The target is a PAS domain-containing protein from Alphaproteobacteria.

Target sequence: MMAAVAKPFELFEATIAHRAFLDLDPDAPDFGFFRPLLQYWTDRRGVRVAPARADLDPLELPPALLPHVLLIDVEHDPVDFRYRLAGTAADTIHGQSLKGVRILDLRPEPFARTLHVDLVRMTADLAVQFTELSFTNREDKTRRYRVLRLPLCDETGRLTMILVLADHGAITR

Starting minibinder sequence: MKHKTDEEFIAFAKELYKLRVKVEGESKIDEEEFAQSLLKRHKNLFLEDGKLYLVDEDGKEEYLLDFNDN

The two are predicted to dock like this:
């Protein structure tokens, strides 16, 4: 029987233990997965705080990264966040097609609230975020889920989208 | 390989570009420039029904992205 084949991975079945902002150290061994995206984004922004969406094309990234890429629309008045694009690994981890889904509608609710708070922070400071979510799975193994989030701004410098690369492989290995 | 010639790949890449613009919005990257850049990097990509795939070393198709509307 083809029951529950799309069952979410450990993230949705685990107790979330810790949430940290990490320093950006591009030369760290465990940053290598994220470096192509950070370098691309940095090259495209030039001297600005952030590039515009029109300056980038996620399809210029190595294809192996695409299942792990997400693009979040930033809404204003009121502030809200919704996925525009999500790679297939992201959909698998969340057990649903993420395109069009509000961040606050993600499950489990504590994950959604934590993510929402982080994205609200970015609307104010426009800072690159490198975060780690630590959790213990059903086998009592600690997993570290790392995510790089990069602001995209309009010509006035206001946040319009957030480009995301998440290391889903660290969860499933 | 899904595309037998560079010309077939370029036609696919331009189709992909148009789908990307439709879904994700306007790009400052020119369509021809995009297609030539993509050709240099990954000849083993293809589209089927608005879905982007990669053919790996073993000939297995890996599903990467879906450009269809929800």
């Amino acid at each position: 029987m083809m029951a529950a084949v799309a069952k979410p991975f450990e993230l949705f079945e685990a107790t979330i233990a810790h949430r940290a902002f990490l320093d950006l150290d591009p030369d760290a061994p465990d940053f290598g997965f994220f470096r192509p995206l950070l370098q691309y984004w940095t090259d495209r922004r030039g001297v600005r705080v952030a590039p515009a969406r029109a300056d980038l094309d996620p399809l210029e990234l190595p294809p192996a990264l695409l299942p792990h890429v997400l693009l979040i629309d930033v809404e204003h008045d009121p502030v809200d966040f919704r996925y525009r694009l999500a790679g297939t690994a992201a959909d698998t981890i969340h057990g649903q097609s993420l395109k069009g889904v509000r961040i606050l509608d993600l499950r489990p609710e504590p994950f959604a609230r934590t993510l929402h708070v982080d994205l609200v922070r970015m609307t104010a400071d426009l800072a690159v975020q490198f975060t780690e979510l630590s959790f213990t799975n059903r086998e009592d193994k600690t997993r570290r889920y790392r995510v790089l989030r990069l602001p995209l701004c309009d010509e006035t410098g206001r946040l319009t989208m957030i480009l995301v690369l998440a290391d889903h492989g660290a969860i499933t290995r | 390989m899904k595309h037998k010639t560079d010309e077939e790949f370029i036609a696919f890449a331009k189709e992909l570009y148009k789908l990307r613009v439709k879904v994700e919005g306007e790009s400052k990257i020119d369509e021809e420039e995009f297609a030539q850049s993509l050709l240099k990097r990954h000849k083993n990509l293809f589209l089927e029904d608005g879905k982007l795939y990669l053919v790996d070393e073993d000939g297995k198709e890996e599903y990467l992205l879906d450009f269809n509307d929800n």

Every structure and binding outcome here is a computed prediction, with no laboratory measurement behind it.

## Mutant 1: I29Q

Q: Binder I29 sits in a loop and only grazes target Y40, D55, L56, D57 and E60. If I29Q is made, would you expect a stronger or weaker binder?

A: Neither; predicted binding is comparable to before. Q29 brushes only target D57 and E60, and both side chains probably lie too far out to contribute much. The starting design remains the reference, the best design so far.

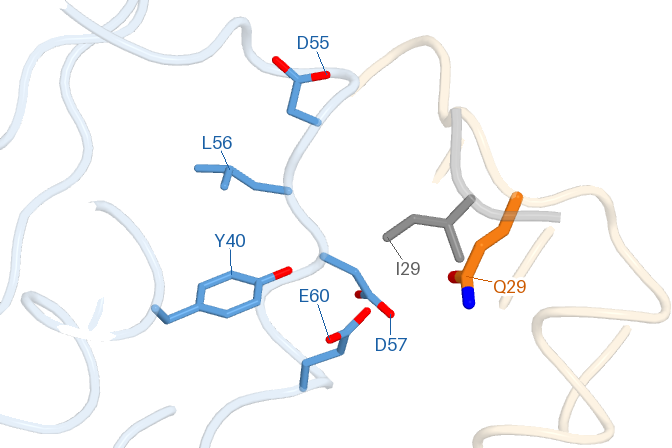
I29Q is shown with the old side chain in gray, the new one in orange, and target Y40, D55, L56, D57 and E60 in blue. Dashes in these pictures mark polar contacts in a single prediction; a bond that most other predictions lack is treated as absent in the text.

## Mutant 2: E62R

Q: Binder E62, on strand 3, makes faint contact with target P67. Does E62R reduce how well the binder holds onto the target?

A: No, the predicted hold is about the same. R62 likewise just skims target P67, which suggests that neither charge finds a partner here. The mutation is not kept.

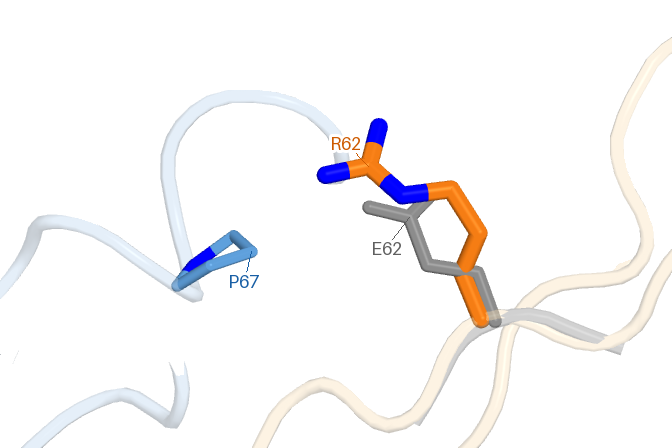
E62R is shown beside target P67.

## Mutant 3: H42N/L54A

Q: Binder H42, in a loop, and L54, on strand 2, both rest against target P63. What is the verdict on H42N/L54A?

A: Beneficial, according to the prediction. N42 still rests against target P63, the shorter A54 hardly reaches it, and binder N70 gains a hydrogen bond to target S97. Smaller side chains may let the binder settle more comfortably around the proline, but neither mutation can be credited alone. Both are carried forward in the new reference.

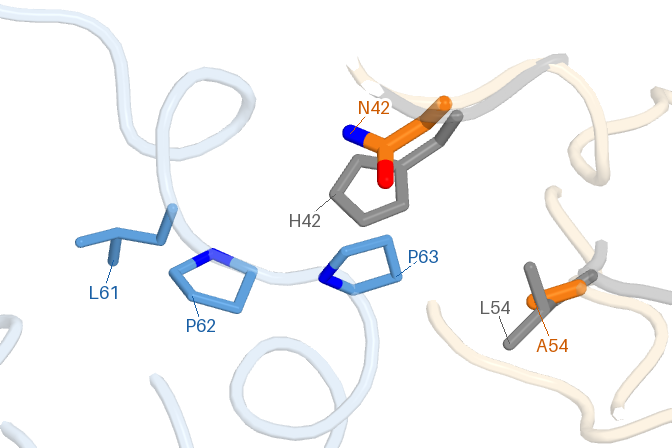
H42N/L54A is shown with target L61, P62 and P63.

## Mutant 4: L65F

Q: Binder L65, on strand 3, makes hydrophobic contact with target L66 and L85. With L65F, would you call the result a stronger or weaker binder?

A: Weaker, as modelled. F65 keeps both partners and also reaches target A86 and G87. The backbones of binder E24 and F67 gain hydrogen bonds to target R84 and K99, respectively, and binder R41 gains a salt bridge to target D57. However, packing is lost between binder R20 and target D57, and between binder N42 and target P63. The bulky ring may shift the binder into a poorer overall fit despite the added contacts. The reference keeps L65.

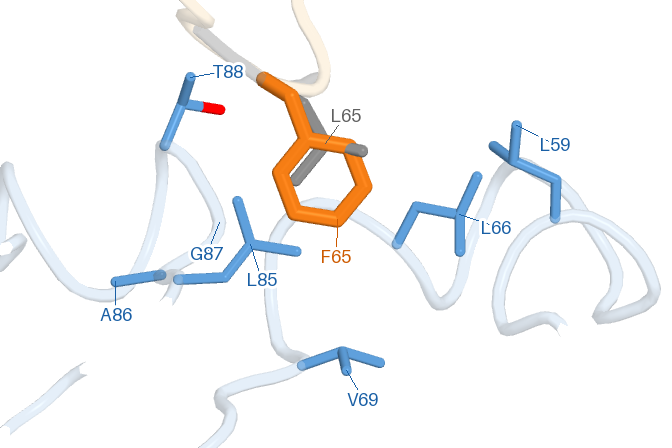
L65F is shown with target L59, L66, V69, L85, A86, G87 and T88.

## Mutant 5: F34W

Q: Binder F34, on helix 2, leans on target L59. Does F34W loosen the binder's hold?

A: No, the computed hold is essentially unaffected. W34 lies against target D57 and L59 and forms a hydrogen bond to D57, while binder E24 is no longer close to that like-charged residue. These changes look helpful, so the contacts do not explain the lack of a gain. The reference is unchanged.

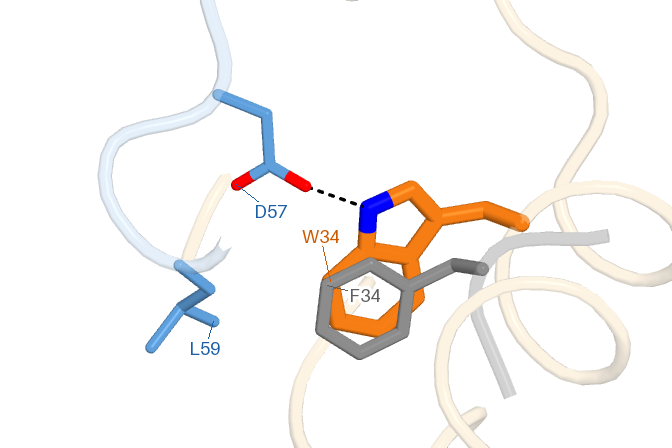
F34W is shown with target D57 and L59.

## Mutant 6: Y63L

Q: Binder Y63, on strand 3, sits against target T88 and hydrogen-bonds to it through its own backbone. Verdict on Y63L?

A: Neutral in the prediction. L63 preserves both interactions, which suggests that the aromatic ring is dispensable. Target K99 gains a hydrogen bond with the backbone of binder F67 and a salt bridge with binder D69, without evident benefit. The reference keeps Y63.

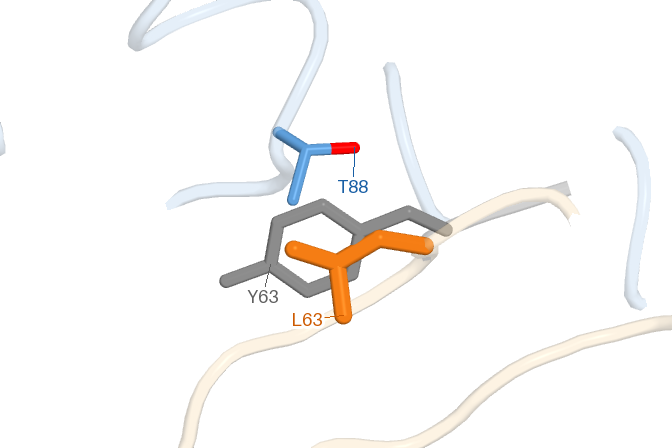
Y63L is shown beside target T88.

## Mutant 7: R41E/N70W

Q: Binder R41, on helix 2, hydrogen-bonds to the backbone of target L59 and lies against target E60. Binder N70, at the chain's end, hydrogen-bonds to target S97 and to the backbone of target K99, on which it also rests. Would R41E/N70W give a stronger or weaker binder?

A: Far weaker, by prediction. No reliable bound arrangement emerges, so the new contacts are unknown. E41 may be repelled by the acidic target D57 and E60, and a bulky W70 may disrupt the asparagine's hydrogen bonds, but the two effects cannot be separated. Neither mutation is kept.

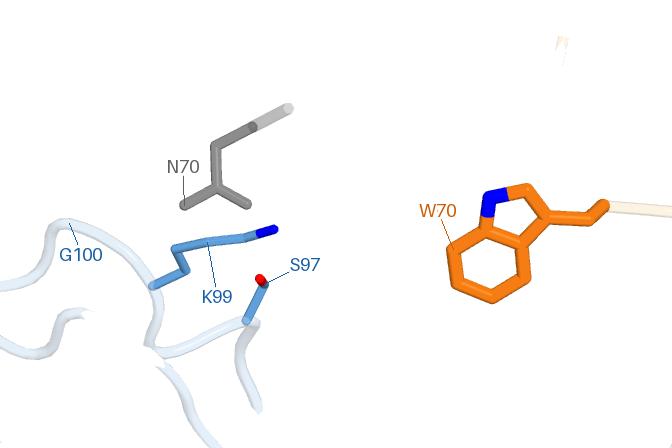
N70W is shown with target S97, K99 and G100, with the mutant laid onto the reference's pose.

## Mutant 8: E24M

Q: Binder E24, on helix 1, lies against target R53 and forms a salt bridge with it, while also sitting near the negative charge of target D57. Does E24M reduce the binder's hold on the target?

A: No, the predicted hold becomes much firmer. The salt bridge goes, but M24 hydrogen-bonds to target R53 through its own backbone and nestles against target P58, L71 and L85. The likely reason is that flexible, nonpolar methionine covers this hydrophobic patch while also removing the repulsion from target D57. This mutant becomes the reference.

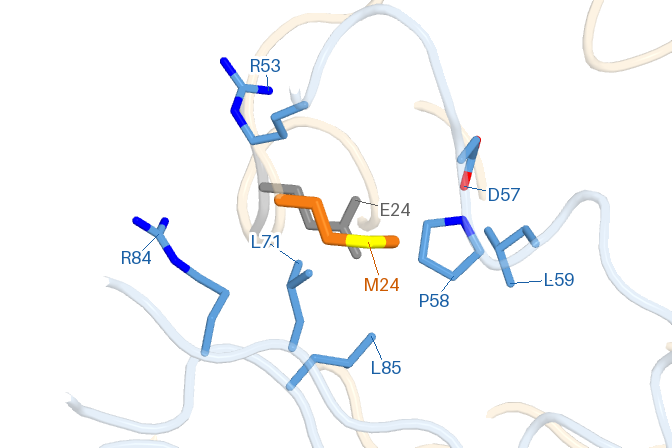
E24M is shown with target R53, D57, P58, L59, L71, R84 and L85.

## Mutant 9: D66I

Q: Binder D66, on strand 3, has only glancing contact with target L85 and K99. What is the verdict on D66I?

A: Strongly detrimental to predicted binding. I66 merely brushes target L85. The backbone of binder N68 loses its hydrogen bond to target K99, although binder D69 gains a salbridge-type pairing with that lysine. Aspartate may help shape the binder's tail near this positive charge, but such modest contact changes do not explain so large a loss. The reference keeps D66.

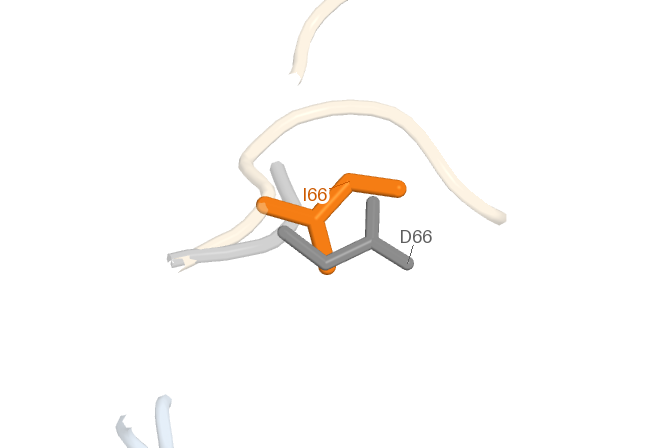
D66I is shown alone, as no target residue is close enough to be drawn.

## Mutant 10: L16E

Q: Binder L16, on helix 1, presses against target L59. If L16E is made, would you expect stronger or weaker binding?

A: Much weaker binding is predicted, and the binder can no longer be placed on the target with confidence. A charged carboxylate is costly to bury against a leucine, so the mutation probably spoils an important hydrophobic contact. The reference keeps L16.

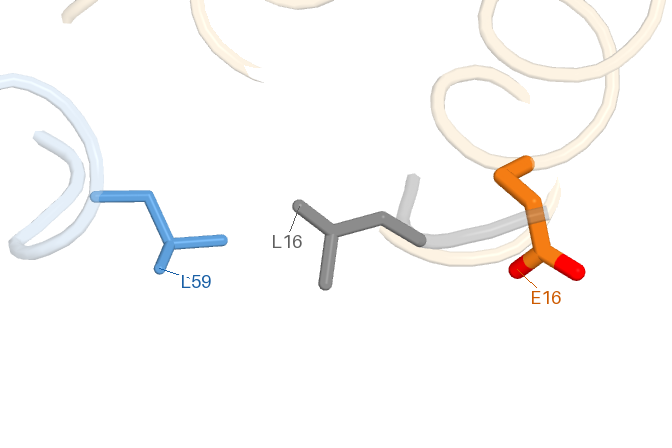
L16E is shown beside target L59, with the mutant laid onto the reference's pose.

## Mutant 11: L64K

Q: Binder L64, on strand 3, fits against target L66 and P67, while its backbone hydrogen-bonds to both the backbone and side chain of target T88. Does L64K weaken the binder's hold?

A: Yes, the modelled hold is reduced. K64 retains the hydrogen bonds and the contact with target P67, but loses target L66. Slender, charged lysine seems to cover this nonpolar surface less well than branched leucine. The mutation is dropped.

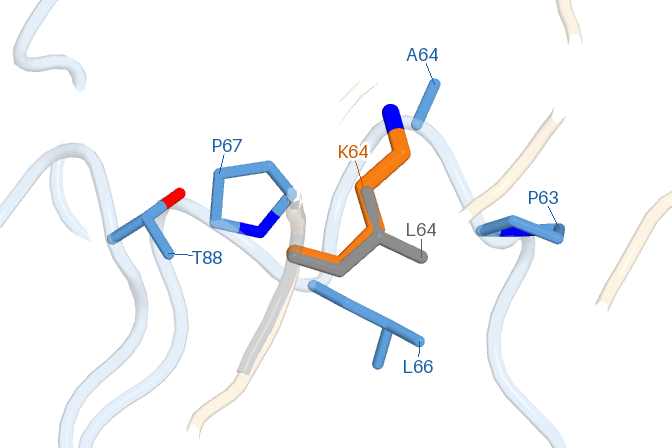
L64K is shown with target P63, A64, L66, P67 and T88.

## Mutant 12: L16E/N70H

Q: Binder L16 rests on target L59 from helix 1, while the binder's terminal N70 now only skims target S97 and K99. Verdict on L16E/N70H?

A: Strongly detrimental in the prediction, with no trustworthy model of the complex. L16E does the same alone, so a charge beside target L59 is probably explanation enough. N70H does not rescue it, and its own effect is unknown. The reference is unchanged.

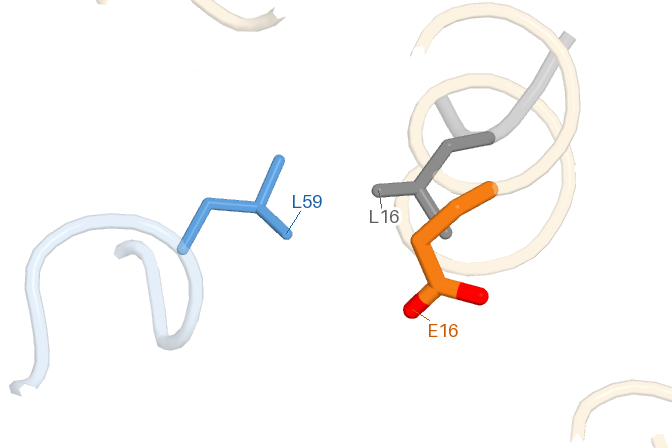
L16E, from the double mutant, is shown beside target L59.

## Mutant 13: L52Y

Q: Binder L52, on strand 2, just reaches target L59 and L66. Would L52Y make a stronger or weaker binder?

A: Neither; computed binding is comparable. Y52 makes fuller contact with target L66, while target P63 gains contact with binder L64 and loses it with binder N42. The packing appears to be redistributed with little net benefit. The reference keeps L52.

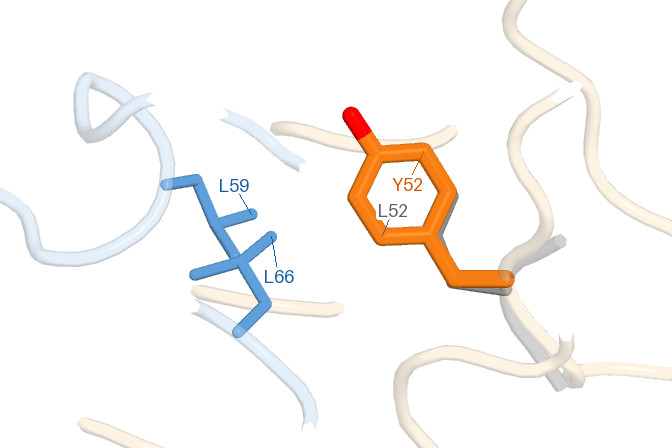
L52Y is shown with target L59 and L66.

## Mutant 14: L64F

Q: On strand 3, binder L64 meets target L66 and P67 and uses its backbone to hydrogen-bond with target T88. Does L64F lessen how well the binder holds on?

A: Yes, the predicted hold is greatly reduced. F64 keeps all those interactions and adds target P63, so the contacts alone do not account for the loss. The rigid ring may fit awkwardly beside the prolines. Taken with L64K, this suggests that the position needs leucine's shape as well as its nonpolar character. L64 stays in the reference.

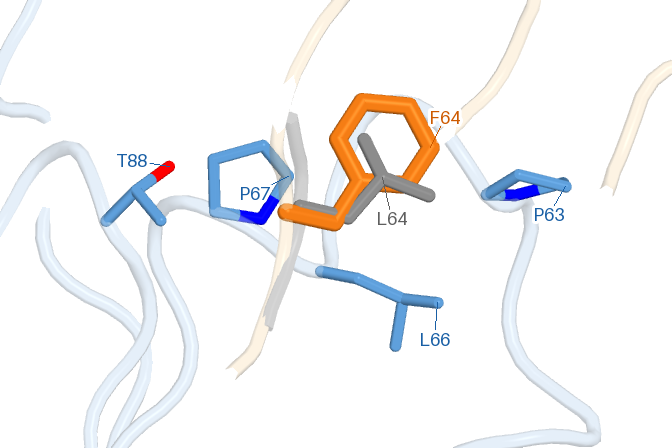
L64F is shown with target P63, L66, P67 and T88.

## Mutant 15: F34W

Q: Binder F34, on helix 2, still leans on target L59, in a reference that now carries M24. What is the verdict on F34W here?

A: Beneficial, as computed. W34 keeps the contact with target L59, and its ring NH hydrogen-bonds to target D57. Binder V23 also settles against target R84. Binder K28 and R41 lose hydrogen bonds to the backbones of target A54 and E60, respectively, and binder F67 loses its packing against target L59.

The same mutation is neutral in mutant 5, which also has the bond to target D57 and differs only at binder position 24. The benefit therefore seems to depend on M24, perhaps because it seats the binder in a way that suits the larger ring. F34W is carried forward.

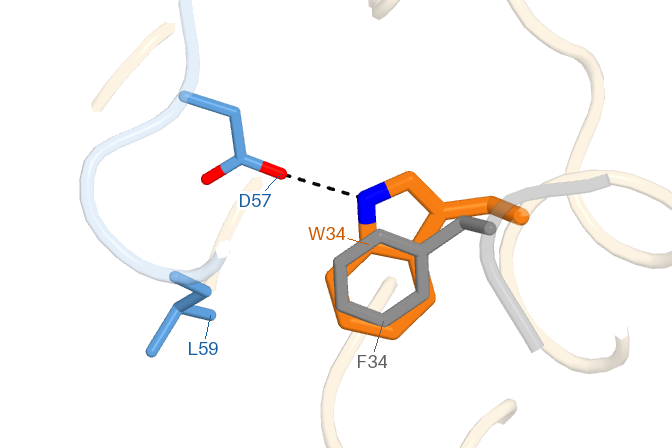
F34W is shown with target D57 and L59.

## What this target wants from a binder

The best design overall is E24M/F34W/H42N/L54A. It is predicted to bind far better than the starting design, and its interface is modelled with confidence.

Final sequence: MKHKTDEEFIAFAKELYKLRVKVMGESKIDEEEWAQSLLKRNKNLFLEDGKLYAVDEDGKEEYLLDFNDN

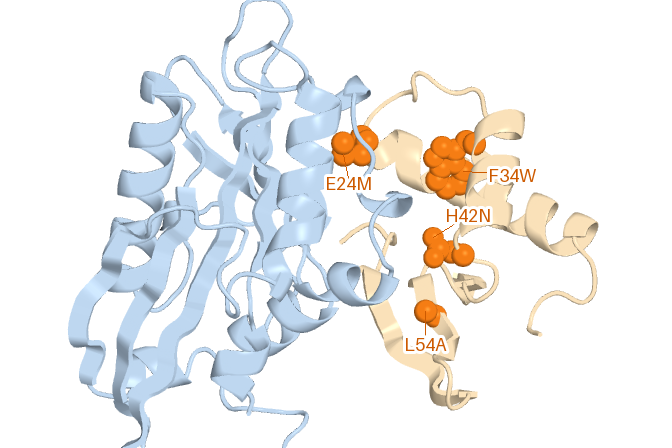
The whole final complex is shown with the target in pale blue, the binder in pale orange, and the side chains of E24M/F34W/H42N/L54A as orange spheres.

The predictions favor nonpolar side chains of the right size on the target's hydrophobic surfaces. On binder helix 1, that means leucine at 16 against target L59 and methionine at 24 against target P58 and L71. With M24 present, tryptophan is preferred at binder position 34, where it meets target L59 and hydrogen-bonds to D57. In the final model, positive side chains face the nearby acidic residues: binder R20 and K28 form salt bridges with target D57 and D55, and binder R41 lies against target E60, though none of these is tested alone.

On binder strand 3, the predictions favor leucines at 64 and 65, covering target L66, P67 and L85. The backbone at binder positions 63 and 64 bonds to target T88, and either tyrosine or leucine serves at 63. Around target P63, the smaller binder residues N42 and A54 are favored as a pair.

The predictions argue against glutamate at binder position 16, lysine at 64, phenylalanine at 64 or 65, and the R41E/N70W combination. Binder positions 29, 52 and 62 start with little target contact and tolerate the mutations tried. Light contact does not guarantee such freedom, however: binder D66 hardly meets the target, yet isoleucine there sharply lowers predicted binding.